Engineer: The surface this nanobody covers is a mostly helical patch and an adjoining loop on a DNA-binding protein from Actinomycetota.

The target sequence is: MAKKSPAKIKKLAAEAKRIAAANREEKRAANSTPHGNDSSDLERYESVDGTWREIGLSAPARRALIDEGLFELSDLRKMSLAALKELHGMGPNAVRILVAEMKRADLTFRK

The starting binder is: EVQLLESGGGEVQPGGSLRLSCAASGFTVSDYIMSWYRQAPGKQREWVSTIGDSGYTSYAESVKGRFTISRDNAKNTLYLQMSSLRAEDTAVYYCAKIELRRVNGRYEIEIYWGQGTLVTVKP

In silico complex, binder last:
């Protein structure tokens, strides 16, 4: 099973950013979304934060992980525990849950 | 150009089953996070299910155990298998492609919607 380095994840995120910006400009011209383009962050985060909800993380902790491009437990192998603890919105309870879940899954944070 | 075309909606009896399809063009379904949403009459659109690009899945509590999201990469198509349907499942169901954009140091989530397919569960 191939692992992706933190640098590769950042490059993939940058590429996704450019593509999303271009698509967003074109979709705005044809956009008919009923709830507008500034719909609630909770609705949008729900589409991508399911893993974090299932293990019981609070909304701020889930947002912190999604904001870093982390969508499933195995993505945490690319982040050190120290870096995790420093994320805005990442409280001690969320850290405790994530450490326990990583241990259960036999996964390790980056050194 | 990204296009999402939902199909498979219709009328069904309570306890019945339906499979919704979302044919995608302009992108490869397996490269993106894909979701189903629904909107019942007079209600806000609500999230139903997600399949990640890695293949992980998640479900809203109201549909867990009854709905299954999947994809067929050869057909570039997303599915929602619905079973044990209830009257409260009556809604327009939307396929959604999830885009991530980094803005001001965090990811911004952009959702591209299909046109929807109506599911009616008879009383």
């Amino acid at each position: 099973m191939a692992k992706k380095s933190p640098a590769k994840i950042k490059k993939l995120a940058a590429e996704a950013k450019r593509i999303a910006a271009a698509n967003r400009e074109e979709k705005r011209a044809a956009n008919s979304t009923p709830h507008g383009n500034d719909s609630s962050d909770l609705e949008r985060y729900e589409s991508v934060d399911g893993t974090w909800r299932e293990i019981g993380l609070s909304a701020p902790a889930r947002r912190a992980l999604i904001d870093e491009g982390l969508f499933e437990l195995s993505d945490l192998r690319k982040m050190s525990l120290a870096a995790l603890k420093e994320l805005h919105g990442m409280g001690p309870n969320a850290v405790r849950i994530l450490v326990a879940e990583m241990k259960r899954a036999d996964l390790t944070f980056r050194k | 150009e990204v296009q999402l075309l939902e199909s498979g909606g219709g009328e069904v009896q309570p306890g019945g089953s339906l499979r919704l399809s979302c044919a995608a063009s302009g992108f490869t379904v397996s490269d993106y996070i894909m979701s189903w949403y629904r909107q019942a009459p007079g209600k806000q659109r609500e999230w139903v299910s997600t399949i990640g690009d890695s293949g992980y899945t998640s479900y809203a509590e109201s549909v867990k155990g009854r709905f299954t999201i999947s994809r067929d990469n050869a057909k570039n198509t997303l599915y929602l298998q619905m079973s044990s349907l209830r009257a409260e499942d009556t809604a327009v169901y939307y396929c959604a492609k999830i885009e991530l954009r980094r803005v001001n140091g965090r990811y911004e989530i952009e959702i591209y919607w299909g046109q929807g397919t109506l599911v009616t569960v008879k009383p």

With residues numbered sequentially along each chain, rather than by an antibody scheme, how do they meet?

Analyst: The binder's CDR3 lies against target R44, Y45, D67 to G69 and F71. CDR1 touches target V48 and F71, while CDR2 and the framework cover target S47 and its surroundings, with CDR2 also reaching E72. All structures and outcomes here are computed predictions, plausible but unconfirmed by measurement.

Engineer: What does E108D do in CDR3?

Analyst: It is predicted to be neutral. Neither acid makes a lasting target contact. The pose shifts and binder K64 gains a salt bridge to target E54, but the starting design remains the parent, the best so far on which mutations are made.

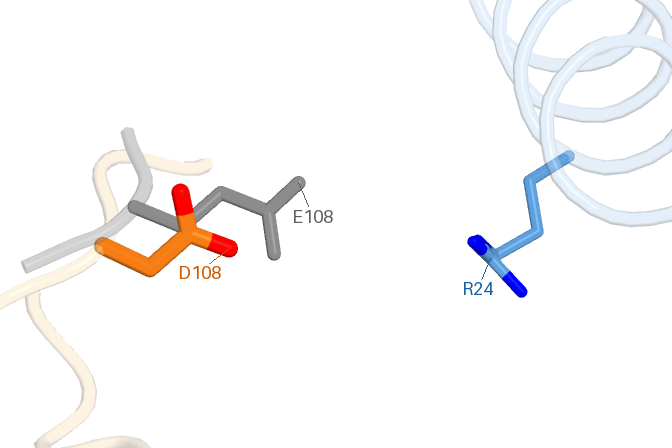
Binder mutation E108D with target R24, showing the old side chain in gray, the new one in orange and the target in blue. Throughout, dashed lines are the polar contacts of just the one model drawn; the text counts only contacts that most of the models share.

Engineer: And Y56P in CDR2?

Analyst: It ranks about level with the parent and is not kept. Proline gives up the tyrosine's packing against target E72, while binder I109 gains contact with target V48, which may compensate.

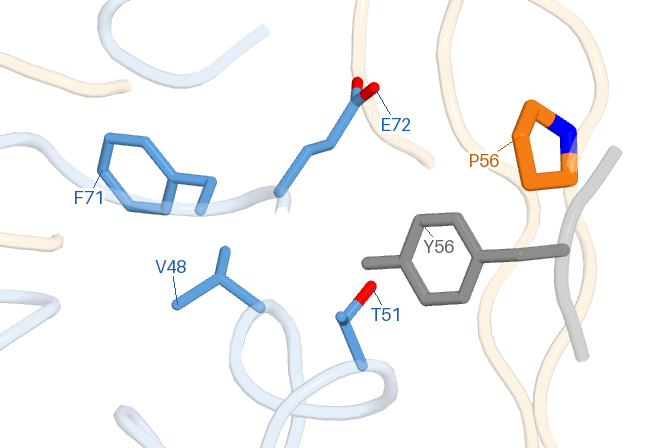
Y56P with target V48, T51, F71 and E72.

Engineer: How does Y107F/I109D fare in CDR3?

Analyst: It ranks lower. In the parent, binder Y107 forms a backbone hydrogen bond with target D67, and binder I109 rests against target R44 and Y45. The variant has no reliable pose. Putting a charge into that packing could be costly, but the pair doesn't separate the mutations.

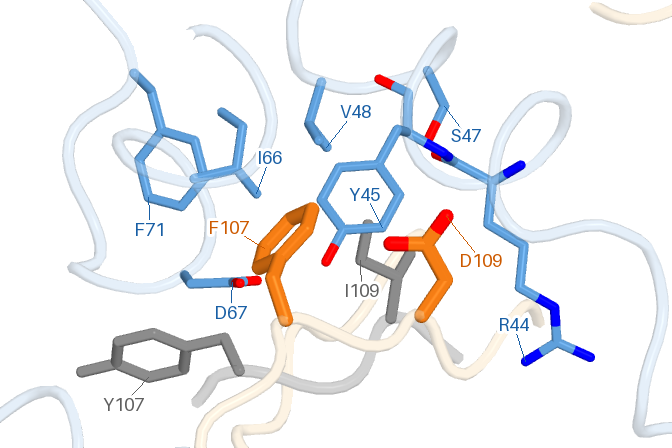
Y107F/I109D laid onto the parent's pose, with target R44, Y45, D67 and F71.

Engineer: What about I109D/Y112I?

Analyst: This is predicted to be deleterious, again with an uncertain placement. Binder Y112 in CDR3 has no stable target contact to lose, so suspicion falls on the shared I109D.

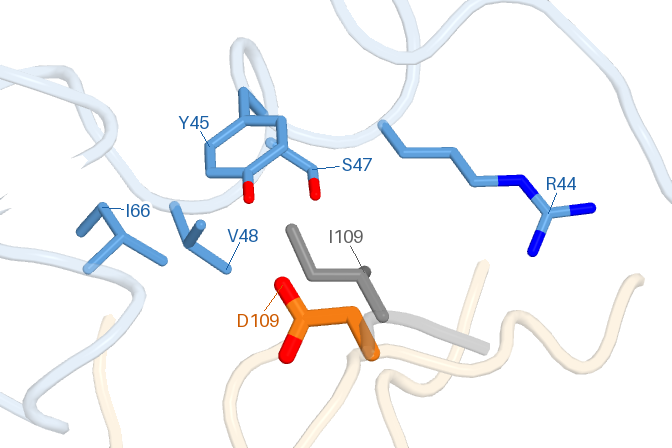
I109D on the parent's pose, with target R44, Y45, V48 and I66.

Engineer: And E99A/E110D, also in CDR3?

Analyst: It ranks higher and becomes the parent. Binder A99 packs against target E25, where E99 had no steady partner, and D110 loses the glutamate's faint touch on target R44. In the shifted pose, binder R45 and D53 form salt bridges with target E43 and R18, respectively. Removing an acid near target E25 may ease repulsion, though neither mutation can be credited alone.

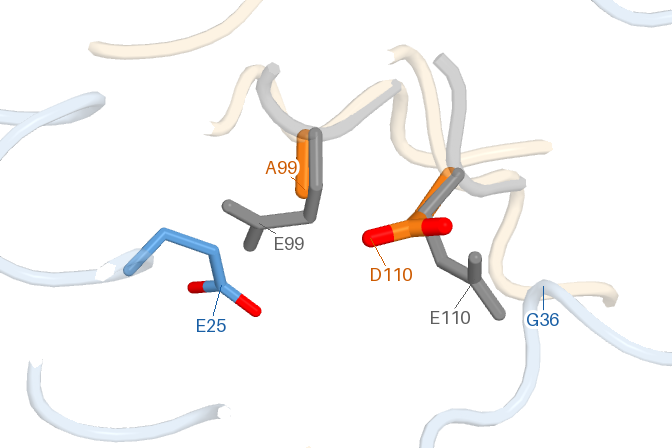
E99A/E110D with target E25 and G36, the old binder laid onto the new pose.

Engineer: What happens with Y32D/T50I?

Analyst: It ranks far lower. In the parent, Y32 in CDR1 touches target A21, and T50 in CDR2 hydrogen-bonds to the backbone of target S47. The variant cannot be placed with confidence. Isoleucine lacks threonine's hydroxyl and aspartate lacks tyrosine's ring, so either loss could matter.

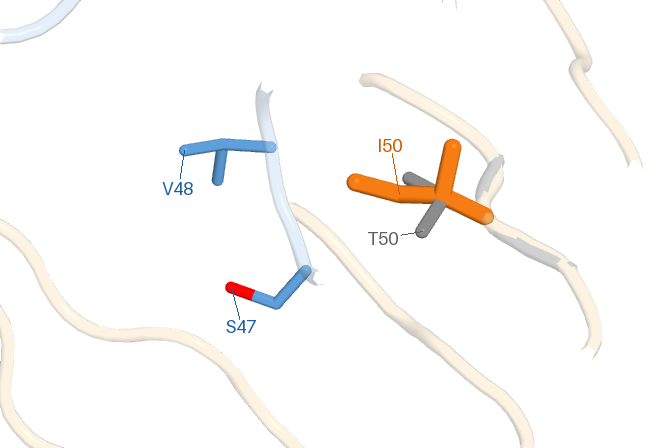
T50I on the parent's pose, with target S47 and V48.

Engineer: And D31Q/I109D?

Analyst: It is predicted to be strongly deleterious, with no dependable pose. Glutamine cannot keep the salt bridge from D31 in CDR1 to target K17. Aspartate also seems a poor substitute for binder I109 against target R44, Y45 and V48.

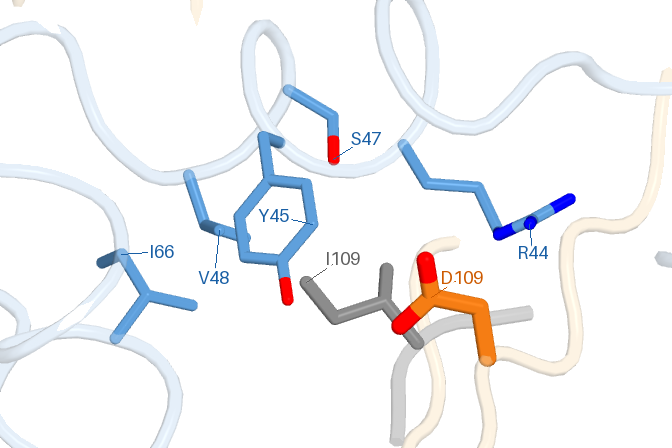
I109D laid onto the parent's pose, with target R44, Y45 and V48.

Engineer: What does I111D do?

Analyst: The design ranks lower. Binder I111 in CDR3 lies against target E43 and R44, and the variant's placement is unresolved. Aspartate would bring a negative charge near target E43, which may be the difficulty.

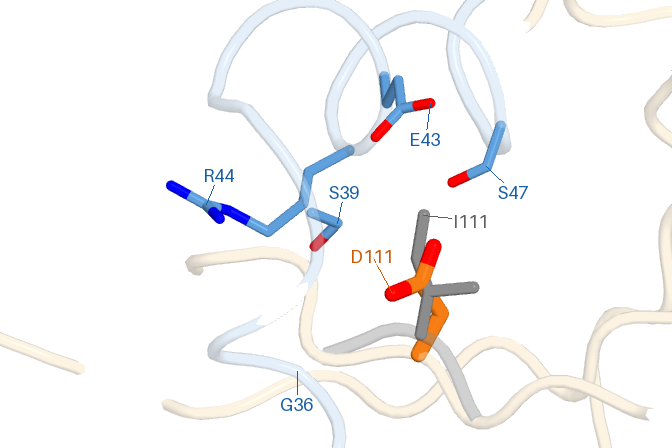
I111D on the parent's pose, with target E43, R44 and S47.

Engineer: How about Y56N/L100D?

Analyst: It ranks far below the parent and yields no trustworthy pose. Binder Y56 ordinarily contacts target T51 and E72, and L100 in CDR3 contacts target R18 and F71. Since binder position 56 tolerates proline in the starting design, an acid facing the target's F71 ring is the likelier cause.

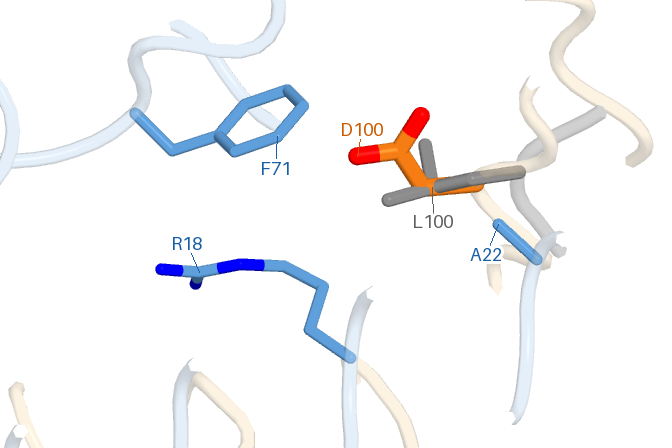
L100D on the parent's pose, with target R18, A22 and F71.

Engineer: And Y107I?

Analyst: It is predicted to be beneficial and is carried forward. Isoleucine keeps the backbone-to-backbone hydrogen bond with target D67 and the contact with G69, and packs against D67 in place of E68. As the pose adjusts, binder Y56 reaches target F71 and binder K64 pairs with target E54, while contacts with target E25 and A29 disappear. These trades don't clearly explain the gain.

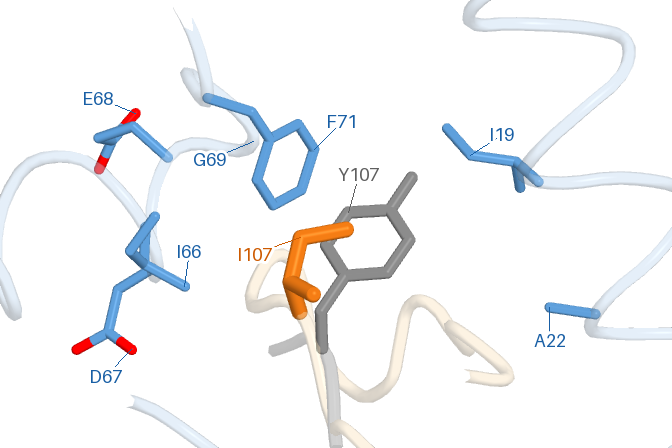
Y107I with target I66, D67, E68, G69 and F71.

Engineer: What about R101P in CDR3?

Analyst: It ranks lower. The arginine packs against target A22 and E26 and forms a salt bridge with the latter, whereas proline touches only target A16. The shift also brings binder D53 near the like-charged target E72. Poorer charge pairing and a constrained loop could both contribute.

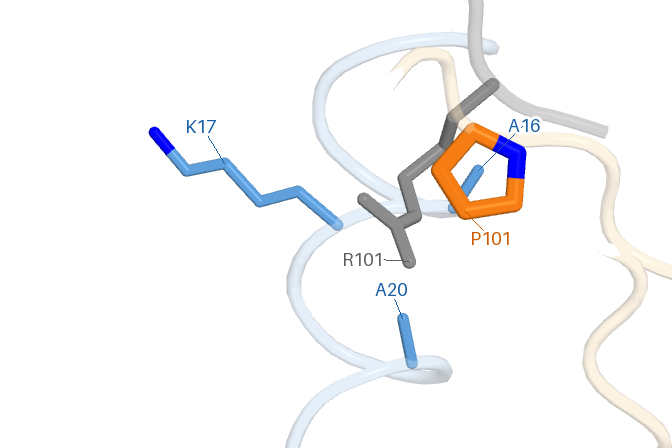
R101P with target A16, K17 and A20, the old binder laid onto the new pose.

Engineer: How does I33F/G52F fare?

Analyst: It ranks higher, giving a new parent. In CDR1, F33 covers target V48 and F71, where the parent's isoleucine reaches only V48. In CDR2, F52 replaces a glycine with no regular contact and meets target V48, F71 and E72. Binder Y56 moves over to hydrogen-bond with the backbone of target G50. Together the rings probably cover the hydrophobic patch more fully, though their separate shares are unknown.

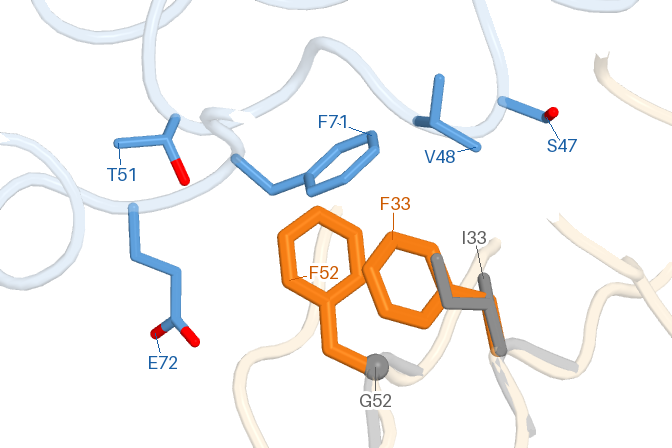
I33F/G52F with target V48, F71 and E72, the old binder overlaid on the new pose.

Engineer: And F33Y/R106Q?

Analyst: The pair is predicted to be deleterious. Tyrosine retains the packing against target V48 and F71, but Q106 in CDR3 only grazes target D67, where arginine forms a salt bridge. The cost could come from the lost charge or from a hydroxyl in a nonpolar setting.

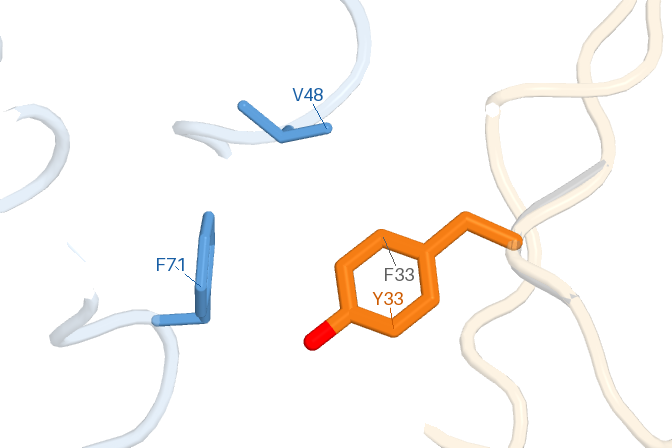
F33Y with target V48 and F71, the parent overlaid on the new pose.

Engineer: What does F33V/R102T do?

Analyst: It ranks much lower. Valine only brushes target S47 and V48 and no longer reaches F71. T102 in CDR3 loses the arginine's marginal contact with target E68 and G69, and binder F52 slips off target E72. Underfilling the hydrophobic patch is a plausible cause, though R102T may contribute.

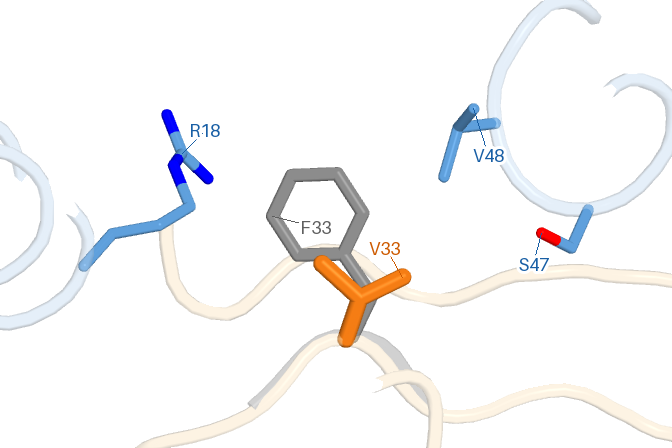
F33V with target R18, S47 and V48, the parent overlaid on the new pose.

Engineer: And S54R/I98Q?

Analyst: It is predicted to be neutral, so the parent stays. R54 in CDR2 trades serine's hydrogen bond to target E72 for salt bridges with E72 and D75. Q98 in CDR3 hydrogen-bonds to target S47, which isoleucine hardly reaches. However, binder R106 and I107 lose their salt bridge and backbone bond to target D67, perhaps cancelling the gains.

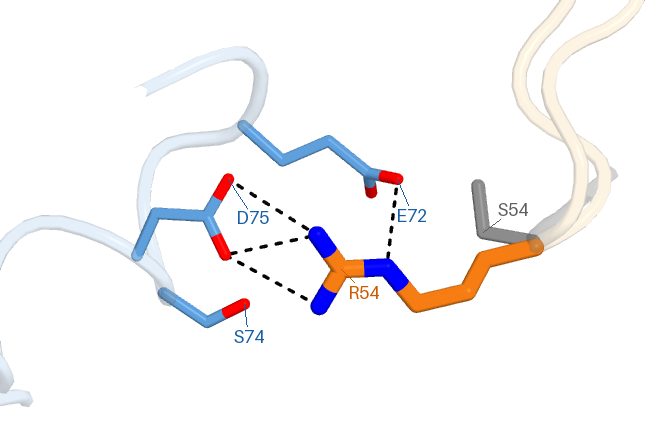
S54R with target E72, S74 and D75, the parent overlaid on the new pose.

Engineer: How about I111Y?

Analyst: The ranking is essentially unchanged, and the mutation is not kept. A hydrogen bond to target S47 replaces packing against target R44. Binder R106 and I107 again lose their bonds to target D67, while binder R102 engages its backbone. This suggests that the trouble with I111D lies more in the aspartate than in losing isoleucine.

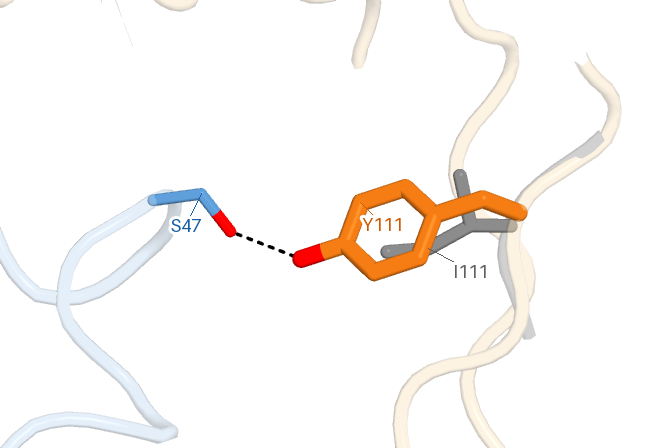
I111Y with target S47, the parent overlaid on the new pose.

Engineer: What happens with F52Q/I107S?

Analyst: It ranks lower. Binder Q52 hydrogen-bonds to the backbone of target F71 but gives up the ring's packing across V48, F71 and E72. Binder S107 keeps the backbone bond to target D67 and adds one to I66, while losing G69. The new polar contacts apparently fail to repay the lost packing.

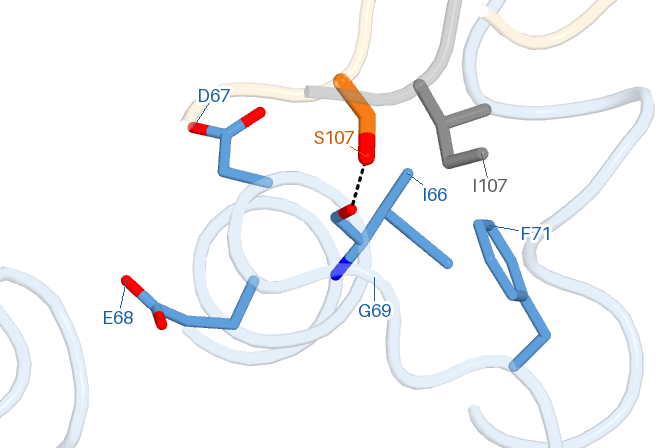
I107S with target I66, D67, E68, G69 and F71.

Engineer: And I111Q/Y112L?

Analyst: It is predicted to be neutral, leaving the parent in place. Glutamine drops the contact with target R44, and binder position 112 has no steady partner either way. Once more, binder R102 bonds to target D67 as binder R106 and I107 lose their bonds to it.

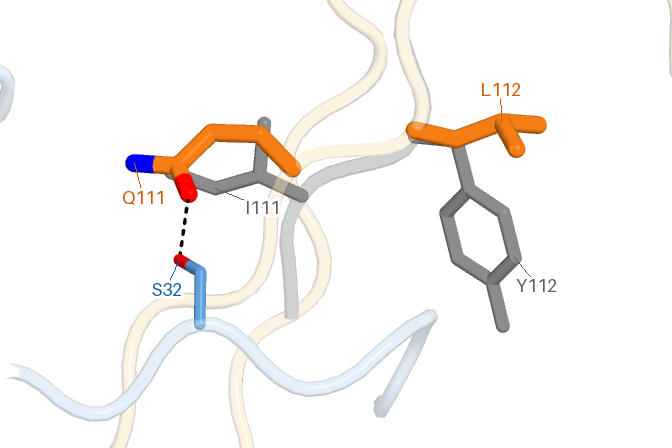
I111Q/Y112L with target S32, the parent overlaid on the new pose.

Engineer: What does I109D do alone?

Analyst: It is predicted to be strongly deleterious. Aspartate loses both the packing against target R44 and Y45 and the backbone hydrogen bond to R44. The shifted binder also loses the bonds from its R106 and I107 to target D67. The isoleucine probably seats this stretch of CDR3, which fits the lower rank of every paired design containing I109D.

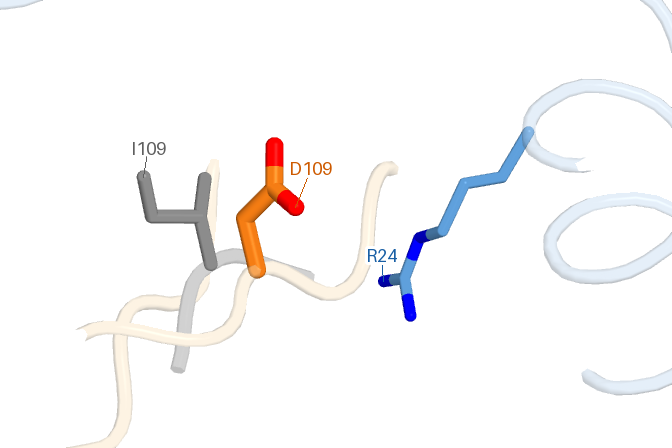
I109D with target R24, the parent overlaid on the new pose.

Engineer: Which design ranks highest overall?

Analyst: The one carrying I33F/G52F/E99A/Y107I/E110D. It ranks far above the start, and its interface is predicted with moderate confidence.

Its sequence is: EVQLLESGGGEVQPGGSLRLSCAASGFTVSDYFMSWYRQAPGKQREWVSTIFDSGYTSYAESVKGRFTISRDNAKNTLYLQMSSLRAEDTAVYYCAKIALRRVNGRIEIDIYWGQGTLVTVKP

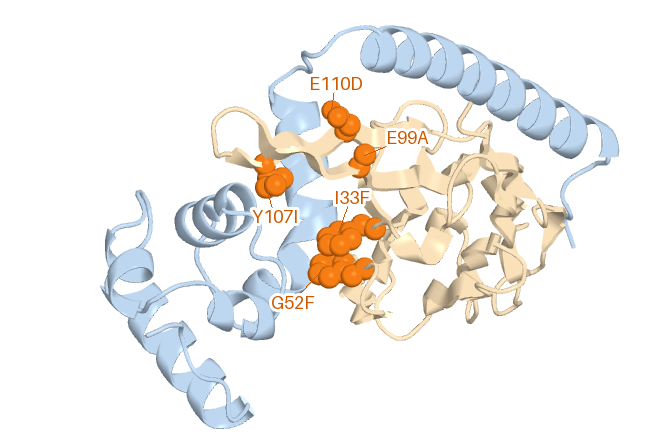
The whole final complex, with the target in pale blue, the binder in pale orange and side chains that differ from the start as orange spheres.

Engineer: What does this target want from a binder?

Analyst: The predictions favor nonpolar cover over target V48 and F71, supplied by binder F33, F52 and L100, and a hydrophobic side chain such as binder I109 against target R44 and Y45. Beside target D67 and G69, they prefer isoleucine to tyrosine at binder position 107.

Around that core, the best design has hydrogen bonds from binder T50 and Y56 to the target backbone, and basic binder residues K64 and R106 facing target E54 and D67, though none is shown to be essential alone. Arginine is favored over proline at binder position 101, while position 111 accepts isoleucine, tyrosine or glutamine.

The predictions disfavor aspartate at binder positions 109 and 111. On the weaker evidence of paired mutations, they also disfavor an acid at 100, a small side chain at 33 and polar replacements at 52 and 107. They favor keeping the hydrophobic core covered over trading its packing for extra hydrogen bonds.